# Substitutions in a nanobody designed against a VTC domain-containing protein

Target, a VTC domain-containing protein from Gammaproteobacteria: MSIDAQLPPRLERYELKYVIPSCLVEPVSDYVLAYCGLDRHSEAAEDNFYRVNSLYFDSPNFLFLRNRMYGKDNRFNMRVRSYGWDALPPYFLEIKQKKANVVIKYRATLSEGEWPGILNDPAYQIREDETSLDSDNKSLFLRLATSYAAEPKILTQYRRRAFASVVDDYARVTMDMDMRCYYQEAYNLLPDPHRMVPYDDETIYDWGGDPGNSVILEIKCHPTQVPTWVLDLTHHFQLYRRSFSKYKTSLLSTLSRDSCPDIGERYSSLYT

Starting nanobody, numbered sequentially along the chain: EVQLVESGGGLVQAGGSLRLSCVASGIIFDDDPFAWYRQPPGNERDWVATIDGDSEVYADSVKGRFTVSRDNAKNTLYLQMNSLEPEDTATYYCWDPPGDIWGQGTLVTVSS

In silico complex, binder last:
């Protein structure tokens, strides 16, 4: 009998984010392994890091970015996620919403044949799989995309090491490194190593003159019960919570470097 | 080490049925995605189906004939293939998209 039926809904998770230097990846991993195991994807992957791609969408005037910058309640981002260098199907439509300090994630799985027509062909009809959660979440993504005229803005890539607690049913830990991105408005999920630009440097945090490879450490736990070992971890490594968004950080980094006058003017207006 | 091992392939006549299994080592939780791919002789591999939590998504060529499922207690994924046609002849692979782990494959041959 699964004990998950006695836990709060998985959508009500407390997320703790930290920025650490790359030299702490292995010491933190060693500490976490006393309480967690590597997840299956990380255990199998080279150096225990698997590759994640996300194509983020926004309105022409960057409404989702602005809402994130100004901390608006009931904000969200929209993305299409794939894995690995080849970005093979399946693809995942994802909406991550923050409302009243609750993080809610809506996810639908796409076939190769659905991409990209489901998003960029006005004549496209969603298949009659109306009884599945995928159909509901596809419809939500499309409605938001239409309502906000959302289009691709930036493709991000990073490598993730993930852990699941073995001492409780709830805690998860991730470390995301090698963060890179490129701005593009095409419906293209294929990462291009020649066009990808790192943003894990002093754009995130300046580690004191060394070109810092920043790593995002994230801990998800029960909203009312932060495990003692999590508190001990944060004290041991002197970790301080940070607000962080891969979409916001990658996009702002890219727009500040863009030589195109029109894009540069849009970037300046985000700060006025 | 994490491995995916497919089994259940073989020779079957057109119109027949076959059930493929994929045993995954390690801990499987309900929210992990897995995919079935197939590679016909001399051709590129094709996506067949994905299971992701309660979500099941199928390629048009197999929808209505194939069913993907999982048994978390046995760490096993299944592909039930019904109404098999000669064009279903291929080596079938299970794949863990986040980890980029492929099984070694199991051959399915559908004779006319």

All structures and binding outcomes described here were predicted by computation, and none came from an assay.

## 1. Mutant I28K/W95I

Binder I28 in CDR1 grazed target R40, and W95 in CDR3 rested against target L88. Replacing both was computed to be strongly unfavorable relative to the starting design, which remained the current lead. No reliable pose emerged. Charge repulsion near R40 or loss of the aromatic ring beside L88 could have been responsible.

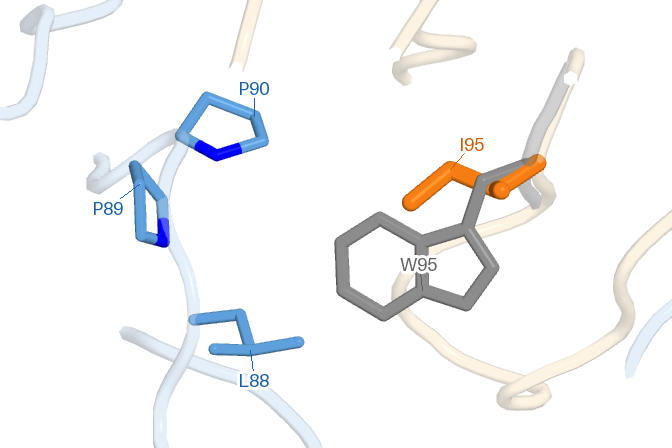
W95I overlaid on the earlier pose near target L88, P89 and P90, with the old side chain gray, the new one orange and target residues blue. Each close-up shows one of several predicted models, with close polar atoms joined by dashes; the discussion ignores those that don't recur across predictions.

## 2. Mutant D31Y

Binder D31 in CDR1 made only marginal contact with target R172. Tyrosine here was expected to enhance affinity, and the mutant became the current lead. Y31 touched R172 just as lightly, so the contacts did not explain the gain.

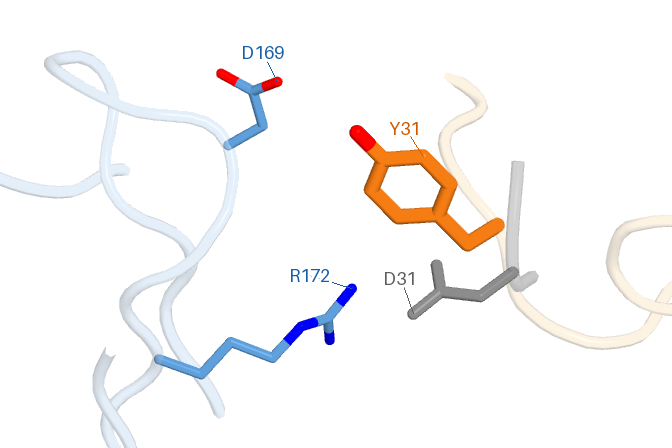
D31Y near target D169 and R172.

## 3. Mutant I27D/S55L

Binder I27 in CDR1 brushed target R40, while S55 in CDR2 hydrogen-bonded to target D134. The pair of substitutions was expected to reduce affinity sharply and was discarded. The binding mode became uncertain. Leucine cannot supply serine's hydrogen bond, although the new charge at position 27 may also have mattered.

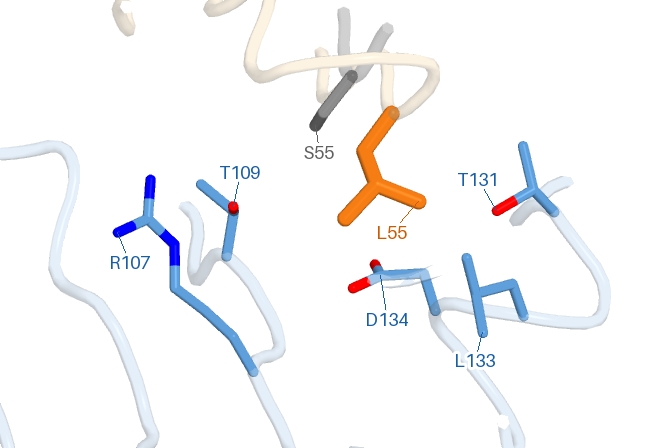
S55L with target R107, T109 and D134.

## 4. Mutant D30R

Binder D30 in CDR1 had no persistent target contact. Reversing its charge was computed to be highly unfavorable, so aspartate stayed. The mutant could not be placed with confidence. No lost contact accounted for this, but arginine may have been repelled by nearby target R40 and R172.

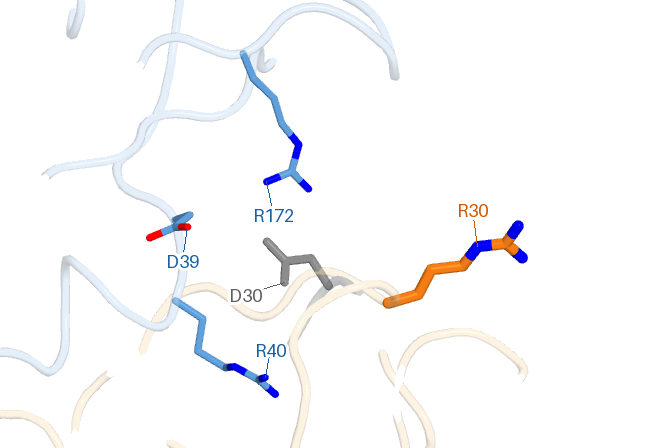
D30R superimposed on the earlier pose, with target D39, R40 and R172.

## 5. Mutant I27P/P98F

Binder I27 lay at the edge of target R40, and P98 in CDR3 nestled against target H41, Y50 and Y83. Together, the substitutions were expected to reduce affinity greatly, and neither was kept. No dependable complex was obtained. Phenylalanine may have crowded the site filled by the compact proline, or P27 may have distorted CDR1.

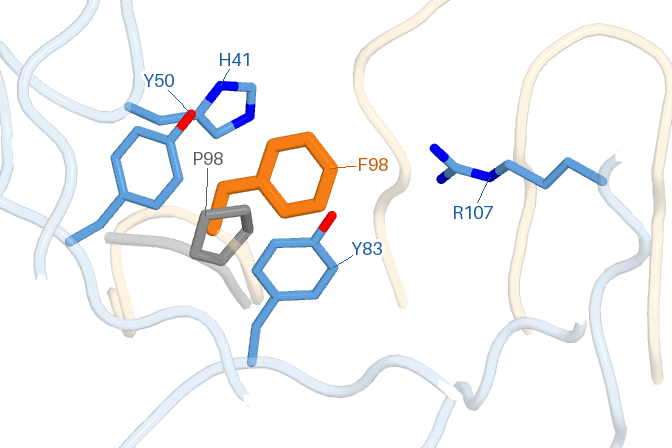
P98F with target H41, Y50 and Y83.

## 6. Mutant P33N

Binder P33 in CDR1 sat against target F92. Asparagine was computed to be markedly unfavorable, leaving the current lead unchanged. The pose was unresolved, plausibly because a flexible, polar residue replaced a rigid, nonpolar partner for the aromatic ring.

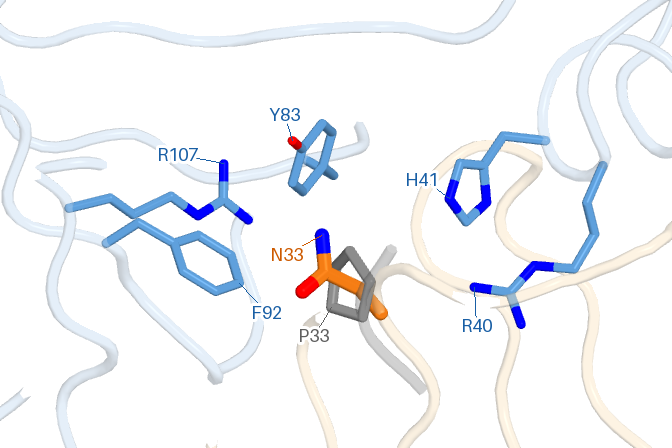
P33N laid onto the earlier pose near target Y83, F92 and R107.

## 7. Mutant G99W

Binder G99 in CDR3 skimmed target H41 and A45. A large reduction in affinity was expected with tryptophan, and glycine was retained. The mutant lacked a well-defined pose. The indole may have been too bulky, or the loop may have needed backbone angles that favor glycine.

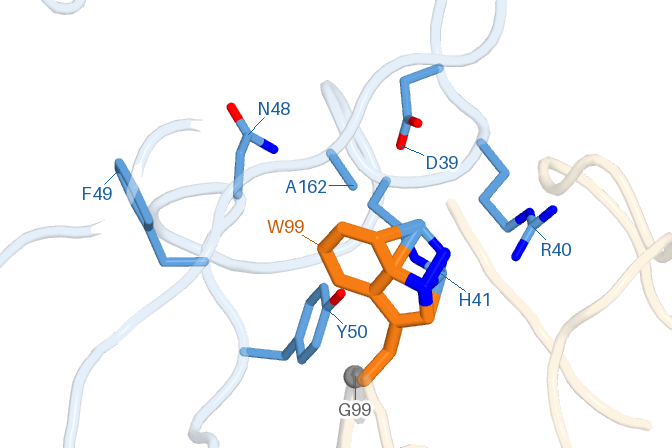
G99W with target R40, H41 and Y50.

## 8. Mutant D96G

Binder D96 in CDR3 formed a hydrogen bond with target H41. Its replacement by glycine was computed to be very unfavorable and was not adopted. No reliable placement was found. Removing the carboxylate eliminated the group able to bond with H41, a likely reason for the loss.

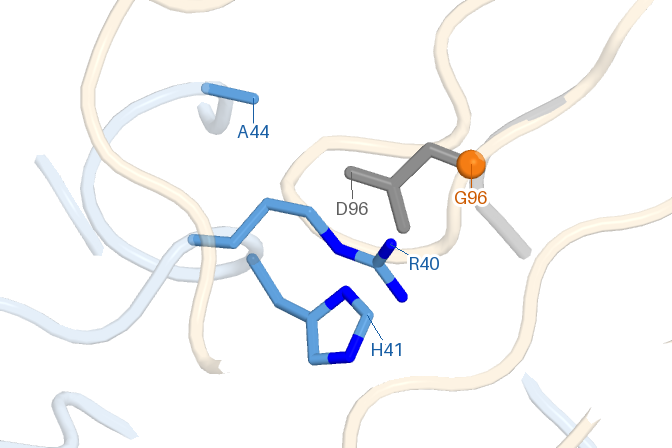
D96G overlaid on the earlier pose beside target R40, H41 and A44.

## 9. Mutant Y31D/P98E/D100N

Binder Y31 grazed target R172, P98 lay against target H41, Y50 and Y83, and D100 in CDR3 made no lasting contact. Compared with the current lead, this mutant was expected to reduce affinity substantially and was set aside. Its pose was uncertain. Y31D undid an earlier gain, and glutamate probably suited the aromatic surroundings of position 98 poorly, but the effects could not be separated.

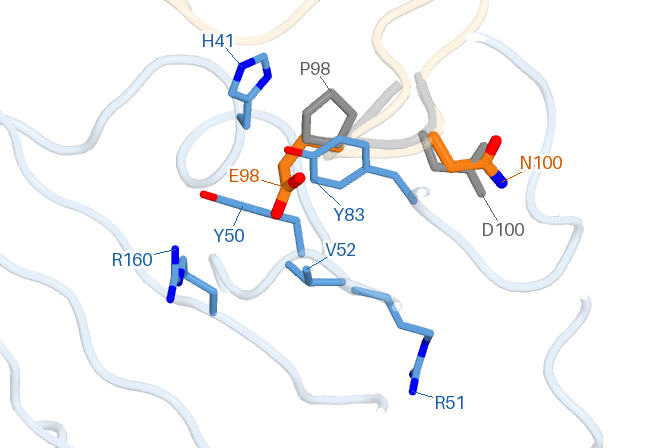
P98E and D100N superimposed on the earlier pose, with target H41, Y50 and Y83.

## 10. Mutant G26N/S55N/I101N

Binder G26 in CDR1 lightly touched target E43, S55 hydrogen-bonded to target D134, and I101 in CDR3 leaned on target A44. Introducing asparagine at all three positions was computed to be strongly unfavorable, and the current lead stood. No convincing pose resulted. Possible causes included restricted backbone freedom at 26, altered hydrogen-bond geometry at 55 and lost nonpolar packing at 101.

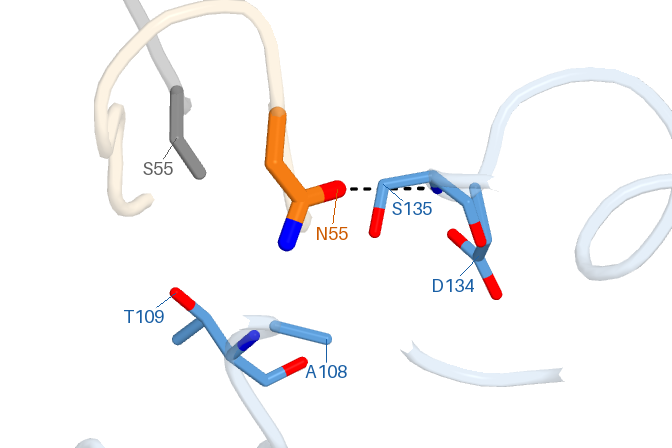
S55N with target T109, D134 and S135.

## 11. Mutant D32Q

Binder D32 in CDR1 rested on target H41. Glutamine was expected to reduce affinity considerably and was rejected. The complex was poorly defined. D32 had formed a salt bridge with target R40 in the starting design, suggesting that a short, acidic side chain suited this basic patch.

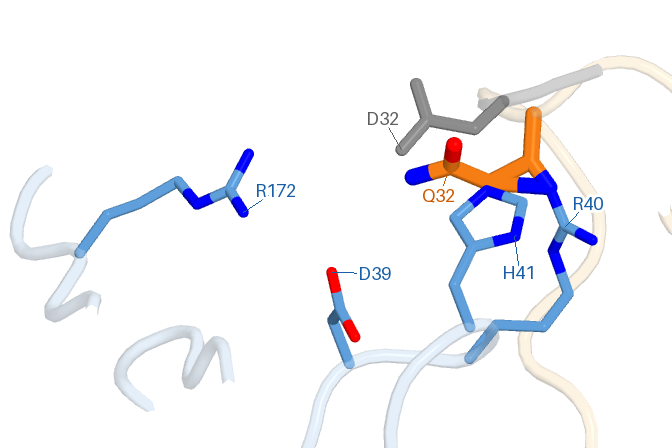
D32Q near target R40, H41 and R172.

## 12. Mutant P97T

Binder P97 in CDR3 packed against target P90. The substitution was computed to be highly unfavorable, so proline remained. The mutant had no trustworthy pose. Threonine probably gave up both the ring-to-ring contact and a backbone constraint that shaped CDR3.

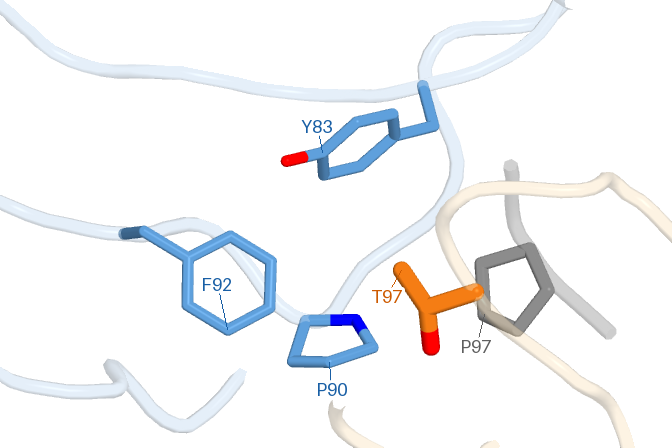
P97T with target Y83, P90 and F92.

## 13. Mutant F29R

Binder F29 in CDR1 had no stable target contact in the current lead. Arginine was expected to enhance affinity, and the substitution was carried forward. R29 only brushed target A164, but binder Y31 now packed against target R172. The benefit may therefore have come indirectly, through a small adjustment of CDR1.

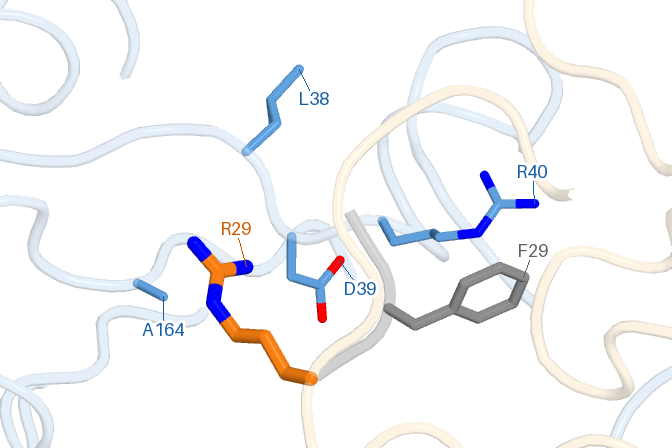
F29R near target D39, R40 and A164, with the previous binder overlaid on the new pose.

## 14. Mutant D52A/E56R

In CDR2, binder D52 contacted target F92, formed a salt bridge with target R107 and hydrogen-bonded to target T109; binder E56 had no consistent partner. The combination was computed to be favorable and became the current lead.

A52 kept only the F92 contact, and R56 grazed target T131 and D134. Binder Y31 moved from target R172 to R107, packing against it and forming a backbone hydrogen bond, while binder S55 gained a hydrogen bond to T109. Neighboring residues thus appeared to take over the former partners of D52, although neither substitution was tested alone.

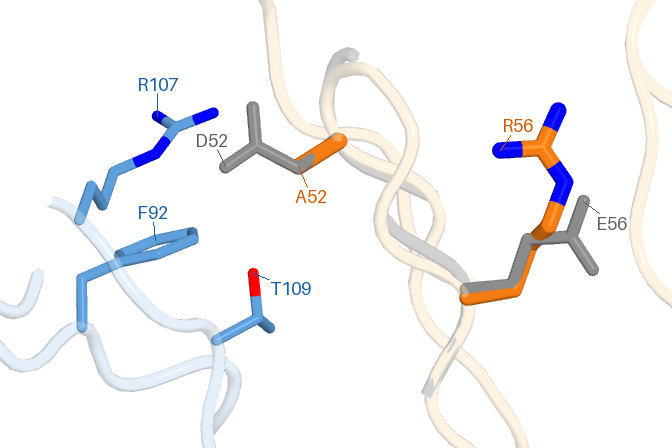
D52A and E56R with target F92, R107 and T109.

## 15. Mutant D54E/W95F/D100N

Binder D54 in CDR2 made slight contact with target T131, W95 lay against target L88, and D100 had no regular partner. An enhancement of affinity was expected, and all three substitutions entered the current lead. E54 skimmed T131 and target L133, F95 preserved the L88 contact, and N100 still had no partner. These small differences did not explain the gain, but they suggested that a smaller aromatic ring sufficed at 95 and that D100N was unlikely to have driven the loss in mutant 9.

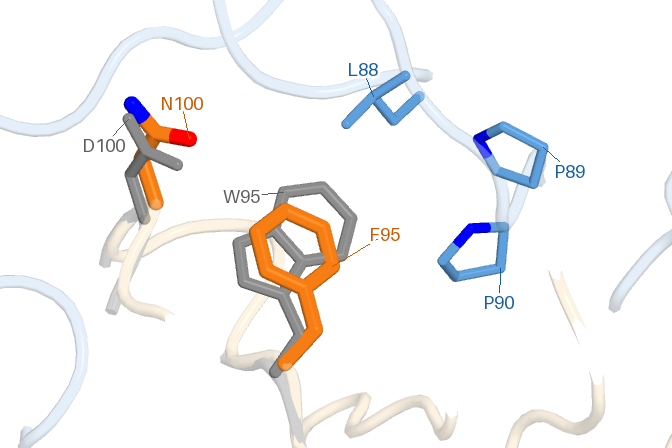
W95F and D100N with target L88, P89 and P90.

## 16. Mutant S55K/I101W

Binder S55 hydrogen-bonded to target T109 and D134, and I101 rested on target A44. Enlarging both was computed to be severely unfavorable, and the current lead was kept. The nanobody adopted a different pose, in which K55 touched target P60 and formed a salt bridge with target E151, while W101 had no lasting contact. One or both side chains may have been too large for the original site.

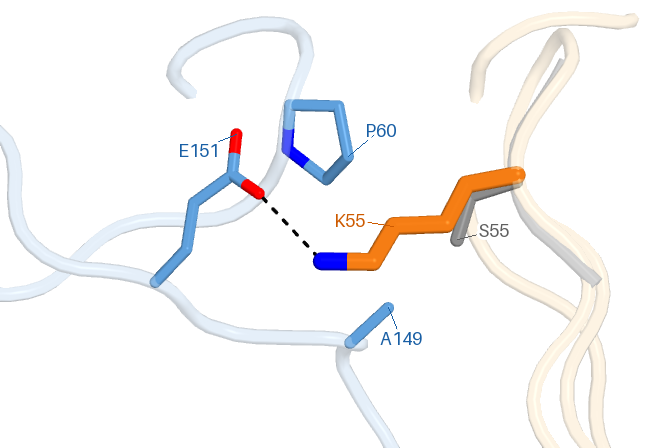
S55K near target P60, A149 and E151, with the previous binder overlaid on the new pose.

## 17. Mutant D96P

Binder D96 still hydrogen-bonded to target H41. Proline was expected to reduce affinity steeply and was not retained. P96 touched H41 without bonding to it. Binder L4 gained contact with target R40, and binder I27 and R29 with target A164. However, the backbone hydrogen bond between binder S25 and R40 disappeared, as did the packing of binder W47 on target E112 and binder A52 on target F92. Together with D96G, this suggested that the carboxylate helped hold the interface in register.

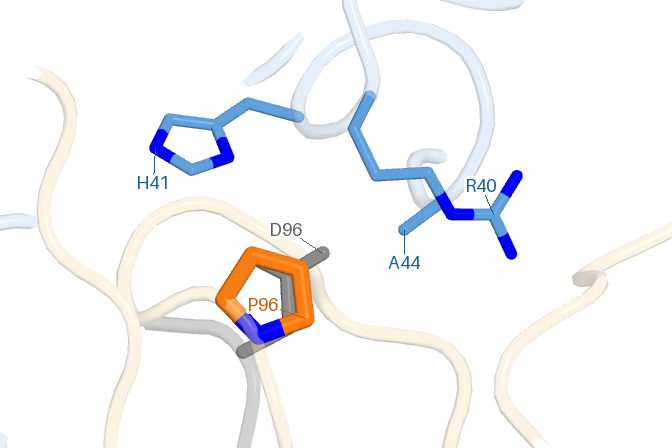
D96P with target R40, H41 and A44.

## Final design and target preferences

Mutant 15 was the best design overall, with a confidently modelled interface and an expected affinity far above that of the start. It carried F29R, D31Y, D52A, D54E, E56R, W95F and D100N.

Final sequence: EVQLVESGGGLVQAGGSLRLSCVASGIIRDYDPFAWYRQPPGNERDWVATIAGESRVYADSVKGRFTVSRDNAKNTLYLQMNSLEPEDTATYYCFDPPGNIWGQGTLVTVSS

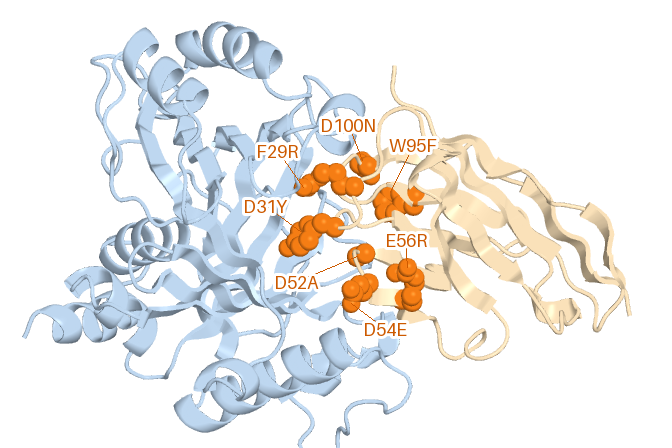
The final complex, with the target pale blue, the binder pale orange and the substituted side chains as orange spheres.

The predictions favored short, acidic binder residues at 32 and 96 beside target H41, prolines at 33 and 97 against target F92 and P90, and glycine at 99. Tyrosine was preferred to aspartate at 31, where it finally engaged target K105 and R107. Evidence from combined substitutions also supported a compact P98 against target H41, Y50 and Y83, a small hydrogen-bonding S55 at target T109 and D134, an aromatic residue at 95 on target L88, and an aliphatic I101 on target A44. Framework contacts, including binder Y37 with the target P89 backbone and binder D60 and K63 with target R127 and D129, persisted but were never varied.

The predictions argued against adding bulk at the tip of CDR3, replacing the interface prolines with polar residues, or removing the acids at 30, 32 and 96. Charge preferences depended on position: arginine was favored at 29 but not at 30, and the salt bridge of binder D52 was dispensable in a mutant where neighboring residues engaged its partners.